# Designing a Three-Contact-Helix Question: A Minibinder Against a Gag Domain

## The starting design and how it sits

The target is a retrotransposon gag domain-containing protein from Culicomorpha, possibly one domain of a longer chain. Every structure and every binding outcome described here is computed; none has been measured.

Target sequence: MAGQNLIGSIPEFYGSVDDWNVYQERLEQFFEVNDIAETKRVALLISVIGGESYKTLRDLCHPVLPKNKTFDELCTLLRKQYTPQVAIFRERTNFYNSRQEPHENVTQWYGRLKKLSVDCKFGENLEAILLDKFVTGLRSGQIMDRLCEENESLKLELALELAVNKECAINASS

The binder is a 74-residue helical minibinder.

Starting design: MDREEFERELAFLFRRYPLSELRRALAPFLRRVRERYGDREALRAYRAMRRAFGEESDKEAILRAILRRFRRLF

Backbone model:
């Protein structure tokens, strides 16, 4: 900061709860009321944005440091990263493109699938979507076939139980 | 597989297997959908099949319900 009596304040940016477009508007008004020189905007952004958000920004700029990009470039990167629709799209894409990994057992697959779903905003449909993805993402044809034999009333809790039991049976017979 | 091949194979399975065996017979078919069209389409196909079996009790009606939903996939 310039070390003067600044008018107003600008809090840290928390991507989990803050809207980047709103934050940028407030930041630009802060520049205006405090006569922040254009050459100081990047330094001020880095100074106030907060450690977690700076770490994200640094990763987005790699191998270039954030201080070596323009203010507009940094704002564009942050807007793309934190725009709610883009974030939901990215998280849903990760979720739908996932498949059980070769070294995961079915419980580990389910656990990873739950983590992938956290920011997908599926709402009331979450359990049904988790079930459908859990089944269709299984690597073992035998386990997947076992679950597909169940009728349309199959729920996630039973699906997991049946998958674990079938996995154990396959391992015991090998 | 293209849409026409998909529909022919599905109809073939429905002719070949009694209603009580269709869920089991369709599992390998679902795996082929995943291989050809990817994970998103396999999930959509699985969901369409489950809904069709839940909505209808007659084999021909179930097949039509699955095909109706699959046309929206393509």
């Amino acid at each position: 900061m310039a070390g003067q009596n600044l008018i107003g304040s600008i809090p840290e940016f928390y991507g989990s709860v803050d809207d980047w477009n709103v934050y940028q508007e407030r930041l630009e008004q802060f520049f205006e009321v405090n006569d922040i020189a254009e050459t100081k905007r990047v330094a001020l952004l880095i100074s106030v944005i907060g450690g977690e958000s700076y770490k994200t920004l640094r990763d987005l700029c790699h191998p270039v440091l954030p201080k070596n990009k323009t203010f507009d470039e940094l704002c564009t990167l942050l807007r793309k990263q934190y725009t709610p629709q883009v974030a939901i799209f990215r998280e849903r894409t990760n979720f739908y493109n996932s498949r059980q990994e070769p070294h995961e057992n079915v419980t580990q697959w389910y656990g990873r699938l739950k983590k992938l779903s956290v920011d997908c905003k599926f709402g009331e449909n979450l359990e049904a979507i988790l079930l459908d993805k859990f089944v269709t993402g299984l690597r073992s044809g035998q386990i997947m076939d076992r679950l597909c034999e169940e009728n349309e009333s199959l729920k996630l809790e039973l699906a997991l139980e049946l998958a674990v039991n079938k996995e154990c049976a396959i391992n015991a017979s090998s | 597989m293209d849409r026409e091949e998909f529909e022919r194979e599905l109809a073939f399975l429905f002719r070949r297997y009694p209603l009580s065996e269709l869920r089991r017979a369709l599992a390998p078919f679902l795996r082929r959908v995943r291989e050809r069209y990817g994970d998103r389409e396999a999930l959509r196909a699985y969901r369409a099949m489950r809904r069709a079996f839940g909505e209808e009790s007659d084999k021909e009606a179930i097949l039509r319900a699955i095909l109706r939903r699959f046309r929206r996939l393509f």

Two binder helices, the second and third, lie against the target. On helix 2, Arg23 forms a salt bridge with the target's Glu152, Arg31 pairs with Asp145, and Ala27 and Leu30 sit against Asp145, Cys148 and Met144. Arg34 lies close to the like-charged Arg99 but hydrogen-bonds through its side chain to the backbone of Thr136 and Leu138. On helix 3, Asp39 pairs with Arg99 and Arg47 and Arg50 with Asp132, while Arg40, Leu43 and Tyr46 cover a surface that includes Tyr96 and Asp132. Each trial below changes the current lead, which at first is this design.

## Trial 1: R31S + D39W

Binder Arg31 touches the target's Gly141 and Met144 and pairs with Asp145. Asp39 forms a salt bridge with Arg99. Serine replaces the first, tryptophan the second.

R31S + D39W, when placed in the current lead, is predicted to shift binding to the target unfavorably, and by a large margin. The lead stands. Neither new side chain has a reliable modelled position. Both substitutions remove a charge that had a partner, which probably contributes, but the pair cannot be separated.

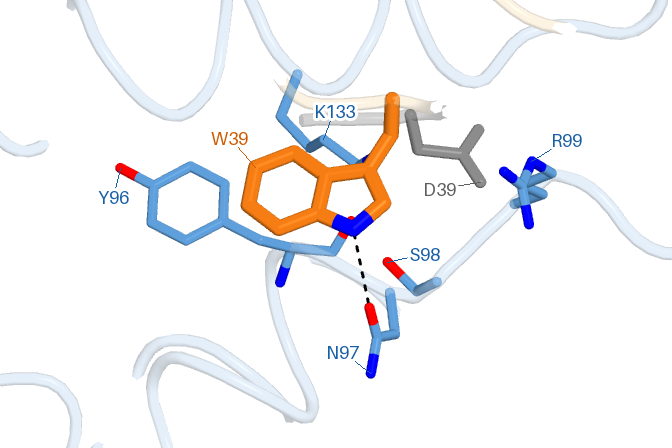
Close-up of D39W, with the old side chain in gray, the new one in orange and the target's Tyr96, Asn97, Ser98, Arg99 and Lys133 in blue. Dashes in these pictures mark polar contacts in a single prediction; the description keeps to bonds found in a majority of the models.

## Trial 2: A27P + R31E + R40Q

Ala27 rests on the target's Asp145 and Cys148, Arg31 holds the contacts just described, and Arg40 lies against Tyr96. They become proline, glutamate and glutamine.

What A27P + R31E + R40Q produces, where the target is concerned, is much weaker predicted binding, so the lead is kept. The model gives no dependable placement for any of the three. Glu31 would bring negative charge towards Asp145, a likely problem, though its share of the loss is unknown.

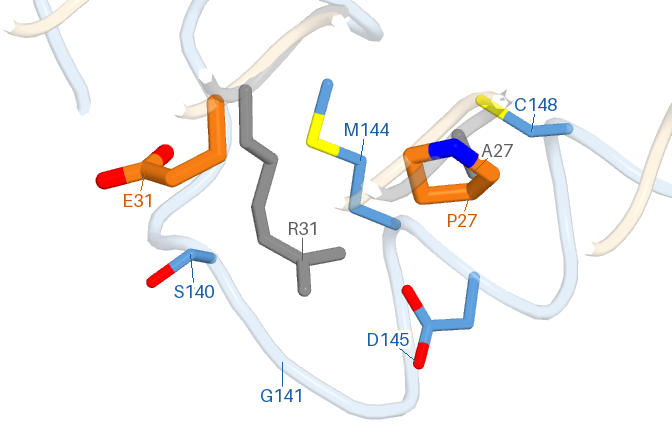
Close-up of R31E and A27P, with the target's Ser140, Gly141, Met144, Asp145 and Cys148.

## Trial 3: R31Y + A42I

Arg31 is again the residue that pairs with Asp145, here exchanged for tyrosine. Ala42, on helix 3, only just reaches the target's Thr136 and becomes isoleucine.

The predicted outcome of R31Y + A42I for engagement of the target is an improvement, and both substitutions are carried forward. Tyr31 contacts Ser140 and Met144 and hydrogen-bonds to Asp145 and the backbone of Gly141. Ile42 now rests firmly on Thr136. Arg34 gains a hydrogen bond to Ser140, while Leu30 loses Met144 and Tyr46 loses Cys148. The larger nonpolar surface at 42 may help, but the two changes arrive together.

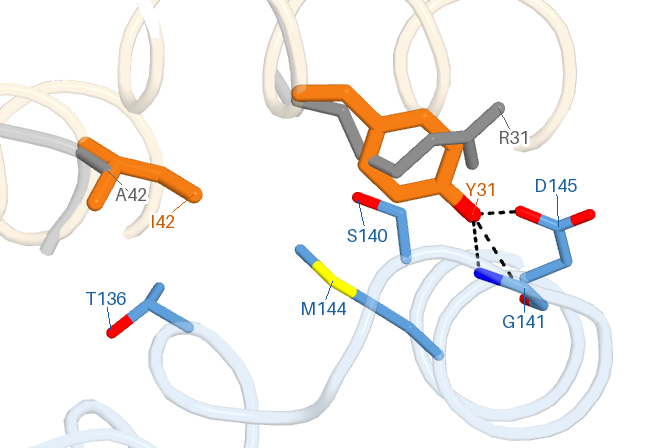
Close-up of R31Y and A42I, with the target's Thr136, Ser140, Gly141, Met144 and Asp145.

## Trial 4: I42L + R50Q

Ile42 contacts Thr136. Arg50 pairs with the target's Asp132 and hydrogen-bonds to the backbone of Glu152 and Leu154. Leucine and glutamine take their places.

Against the target, I42L + R50Q makes for a worse binder by prediction, and the lead is unchanged. Leu42 keeps Thr136, but Gln50 retains only a contact with Glu152. Asp39 and Leu43 also lose packing, against Arg99 and Lys133. Losing the positive charge opposite Asp132 is a plausible cause, not an isolated one.

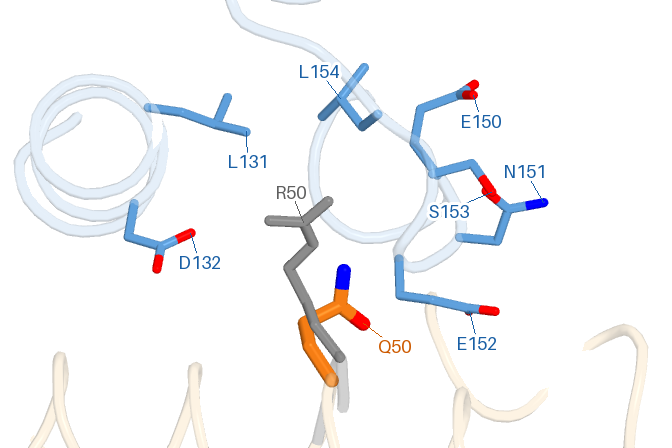
Close-up of R50Q, with the target's Leu131, Asp132, Glu150, Asn151, Glu152, Ser153 and Leu154.

## Trial 5: R50M + G54R

Arg50, with the same salt bridge and backbone hydrogen bonds, becomes methionine. Gly54, at the edge of the interface near the target's Glu152, becomes arginine.

R50M + G54R, when placed in the current lead, is expected to shift binding to the target unfavorably; neither change is kept. Met50 touches only Glu152. Arg54 does reach Glu152, including its backbone, yet this does not offset the overall loss. As with glutamine, the missing charge at 50 is the likeliest weakness.

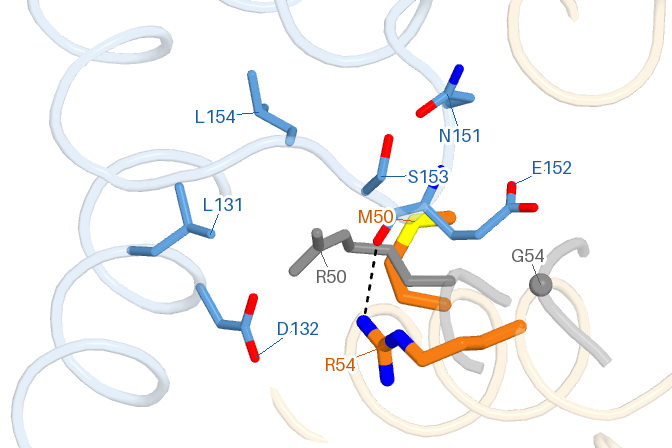
Close-up of R50M and G54R, with the target's Leu131, Asp132, Asn151, Glu152, Ser153 and Leu154.

## Trial 6: Y37R

Tyr37 lies at the end of helix 2 and has no lasting contact with the target. Arginine replaces it.

What Y37R produces, where the target is concerned, is tighter predicted binding, and Arg37 joins the current lead. It makes no steady target contact either, so the contacts do not explain the gain.

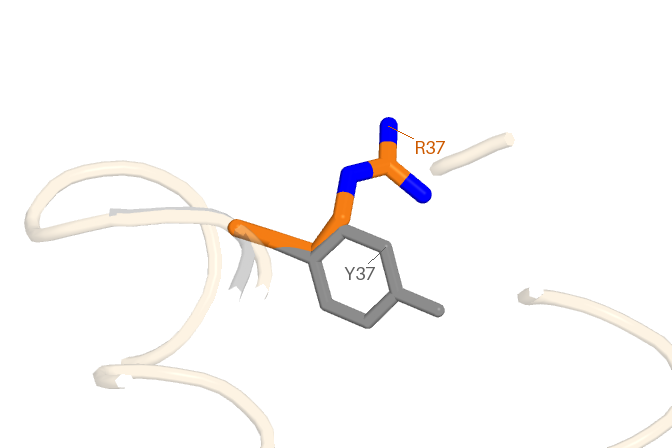
Close-up of Y37R, with no target residue close enough to be drawn.

## Trial 7: R64E

Arg64 is on helix 4, away from the target. The substitution reverses its charge.

The predicted outcome of R64E for engagement of the target is essentially no change, and the lead stays as it is. Glu64 touches nothing on the target, which fits a position remote from the interface.

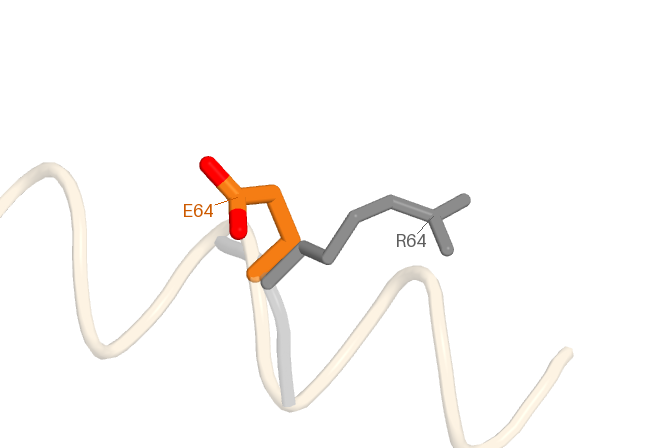
Close-up of R64E, with no target residue close enough to be drawn.

## Trial 8: R23W + Y31S + R40F

Arg23 touches the target's Glu149 and Asn151 and pairs with Glu152. Tyr31 has its contacts around Gly141 and Asp145, and Arg40 lies on Tyr96. They become tryptophan, serine and phenylalanine.

Against the target, R23W + Y31S + R40F makes for a much worse binder in the prediction, and the lead remains. None of the new side chains can be placed with confidence. Trp23 cannot replace the charge pairing with Glu152, a probable cost among three unseparated changes.

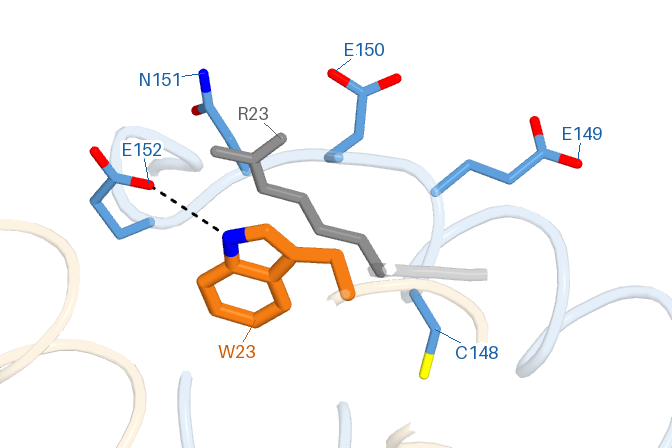
Close-up of R23W, with the target's Cys148, Glu149, Glu150, Asn151 and Glu152.

## Trial 9: Y31R + L43F + I62V

Tyr31, with its hydrogen bonds to Asp145 and the Gly141 backbone, returns to the starting arginine. Leu43 sits on the target's Tyr96, Asp132 and Lys133 and becomes phenylalanine. Ile62, on helix 4 and clear of the target, becomes valine.

Y31R + L43F + I62V, when placed in the current lead, is predicted to shift binding to the target favorably, and all three are carried forward. Arg31 regains its salt bridge with Asp145 and keeps the Gly141 backbone hydrogen bond. Phe43 holds Leu43's contacts and adds Ile129; Val62 touches nothing. Leu30 recovers Met144, although Arg23, Arg34 and Asp39 each lose a contact. The broader aromatic face at 43 may contribute, but no single change can claim the gain.

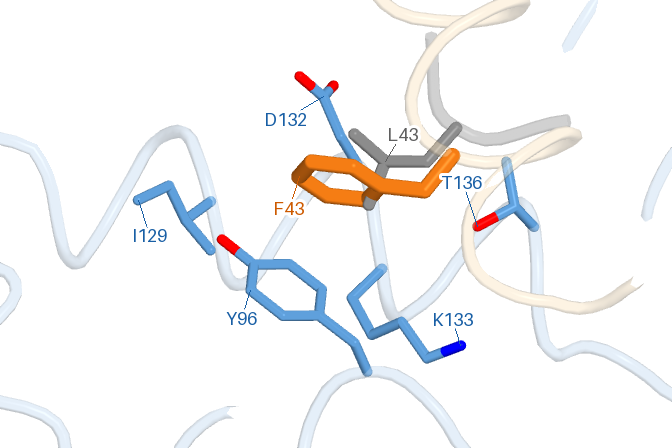
Close-up of L43F, with the target's Tyr96, Ile129, Asp132, Lys133 and Thr136.

## Trial 10: I42A + F43H

Ile42 rests on Thr136, and Phe43 covers Tyr96, Ile129, Asp132 and Lys133. Alanine and histidine replace them.

What I42A + F43H produces, where the target is concerned, is far weaker predicted binding, so the lead holds. Ala42 scarcely meets Thr136, and His43 loses Ile129. Nearby, Arg47 loses its salt bridge with Asp132 and Arg50 its packing on Glu152. Reduced nonpolar contact is a reasonable explanation for the pair.

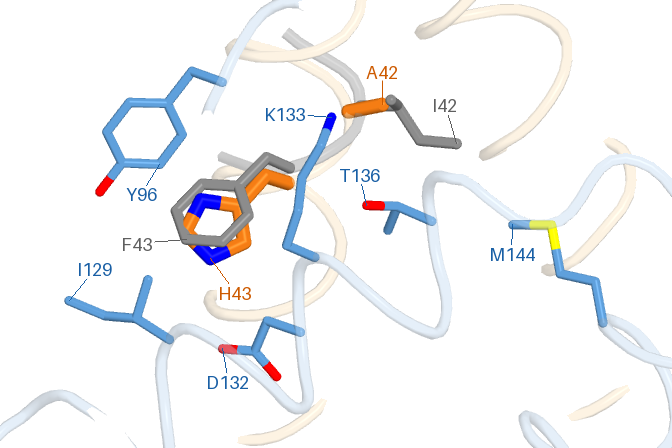
Close-up of F43H and I42A, with the target's Tyr96, Ile129, Asp132, Lys133, Thr136 and Met144.

## Trial 11: L30A

Leu30, on helix 2, rests against the target's Met144. Alanine shortens it.

The predicted outcome of L30A for engagement of the target is a large loss, and leucine stays. The model no longer offers a trustworthy pose. Since this is a lone substitution, the loss belongs to it, probably because alanine is too small to fill leucine's place.

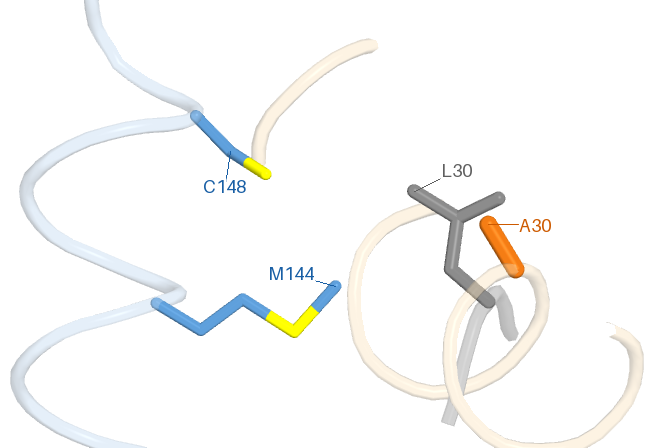
Close-up of L30A, laid onto the earlier design's pose, with the target's Met144 and Cys148.

## Trial 12: I42L

Ile42 touches Thr136. Leucine has the same number of carbons, branched differently, and is tried here alone.

Against the target, I42L makes for a much worse binder by prediction, and isoleucine is retained. Leu42 touches Thr136 and also Met144, but Leu30 loses Met144, Ala27 loses Cys148 and Arg24 loses its salt bridge with Glu149. New contacts from Arg34 to Ser140 and Tyr46 to Cys148 do not compensate. Leucine's shape probably suits this spot less well.

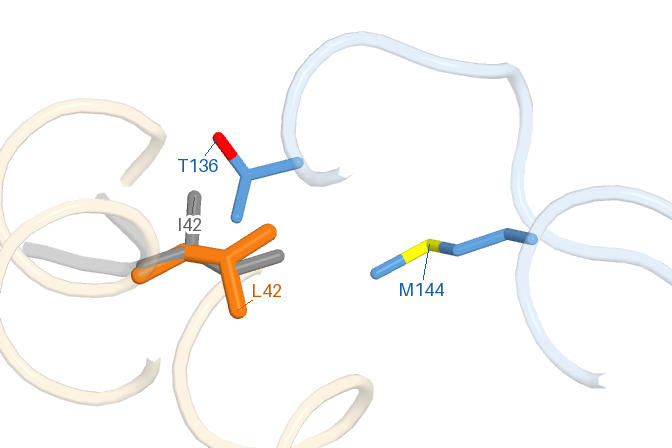
Close-up of I42L, with the target's Thr136 and Met144.

## Trial 13: R34N

Arg34 touches the target's Arg99 despite their like charges, and its side chain hydrogen-bonds to the backbone of Thr136 and Leu138. Asparagine is shorter and neutral.

R34N, when placed in the current lead, is predicted to shift binding to the target strongly in the unfavorable direction; the lead is unchanged. Asn34 hydrogen-bonds to Arg99 but loses both backbone partners, and Arg31 loses Met144. The shorter side chain probably cannot span the same distance, so easing the charge clash does not pay.

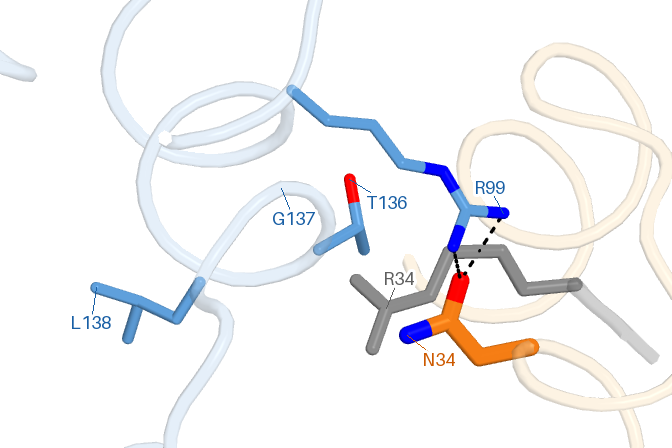
Close-up of R34N, with the target's Arg99, Thr136, Gly137 and Leu138.

## Trial 14: A27T + R40H + F53M

Ala27 sits on Asp145 and Cys148, Arg40 on Tyr96, and Phe53 only grazes Glu152. They become threonine, histidine and methionine.

What A27T + R40H + F53M produces, where the target is concerned, is much weaker predicted binding, and none is kept. All three new residues hold the old contacts, so these do not explain the result. The visible losses are next door: Leu30 leaves Met144 and Arg31 leaves Gly141. Threonine's extra bulk might disturb them, but that is unproven.

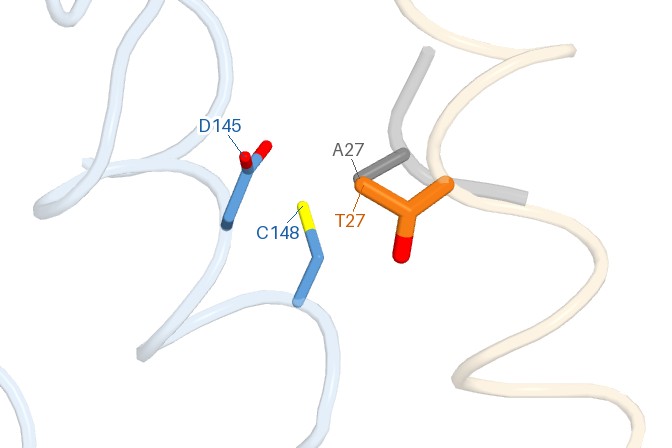
Close-up of A27T, with the target's Asp145 and Cys148.

## Trial 15: R23N + D39T

Arg23 contacts Asn151 and pairs with Glu152. Asp39 contacts Asn97 and pairs with Arg99. Both become neutral, as asparagine and threonine.

The predicted outcome of R23N + D39T for engagement of the target is a large loss, and the lead stands. Neither new side chain is placed reliably. Giving up two charge pairings at once is the likely reason, with the shares unresolved.

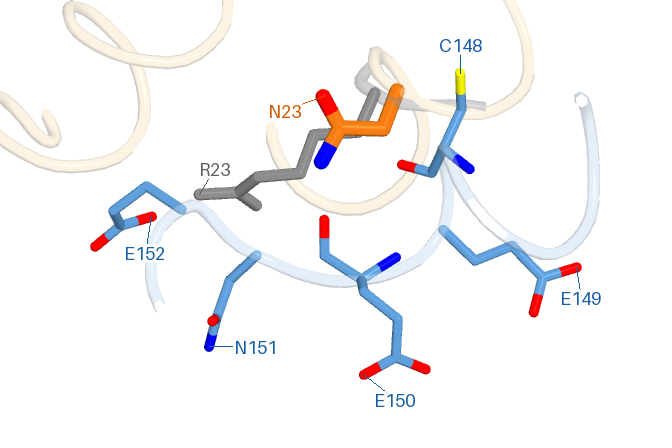
Close-up of R23N, laid onto the earlier design's pose, with the target's Cys148, Glu149, Glu150, Asn151 and Glu152.

## The final design

The best design is the lead from trial 9. It differs from the start by Y37R, A42I, L43F and I62V, with arginine back at 31, and is predicted to bind far better than the start.

Final design: MDREEFERELAFLFRRYPLSELRRALAPFLRRVRERRGDREIFRAYRAMRRAFGEESDKEAVLRAILRRFRRLF

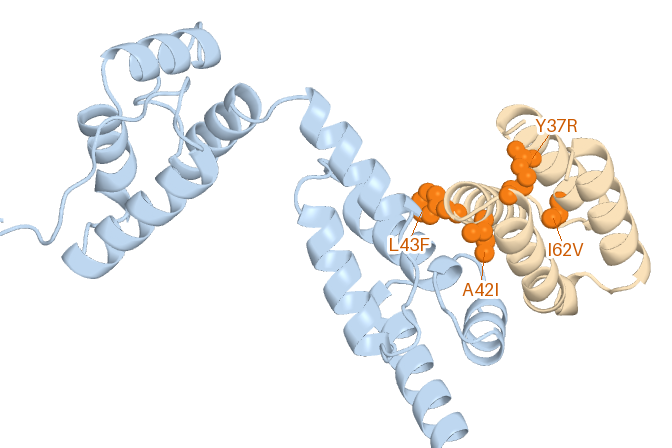
The whole final complex, target in pale blue and binder in pale orange, with side chains that differ from the start as orange spheres.

## What this target wants from a binder

The predictions favor two helices that combine charge pairing with a close nonpolar fit. The firmest lessons come from single substitutions. Position 30 wants leucine against Met144, not alanine. Position 42 wants isoleucine on Thr136, not leucine; alanine also fares badly there, though only alongside another change. Position 34 wants arginine, long enough to reach the backbone of Thr136 and Leu138, rather than asparagine.

Other lessons are less certain because edits came together. Arginine at 23 and 50 and aspartate at 39 answer opposite charges on the target, and every trial that neutralizes one of them is predicted to lose. Position 31 accepts arginine or tyrosine in improving designs, whereas serine and glutamate appear only in losing ones. Position 43 seems to suit phenylalanine better than histidine. Keeping alanine at 27 and arginine at 40 is the cautious choice, since no trial that changes either succeeds.

Away from the interface, contacts are a poor guide: Y37R helps without touching the target, while R64E changes almost nothing. What to avoid is clearer: trimming nonpolar side chains at the interface, and removing charges that already have partners.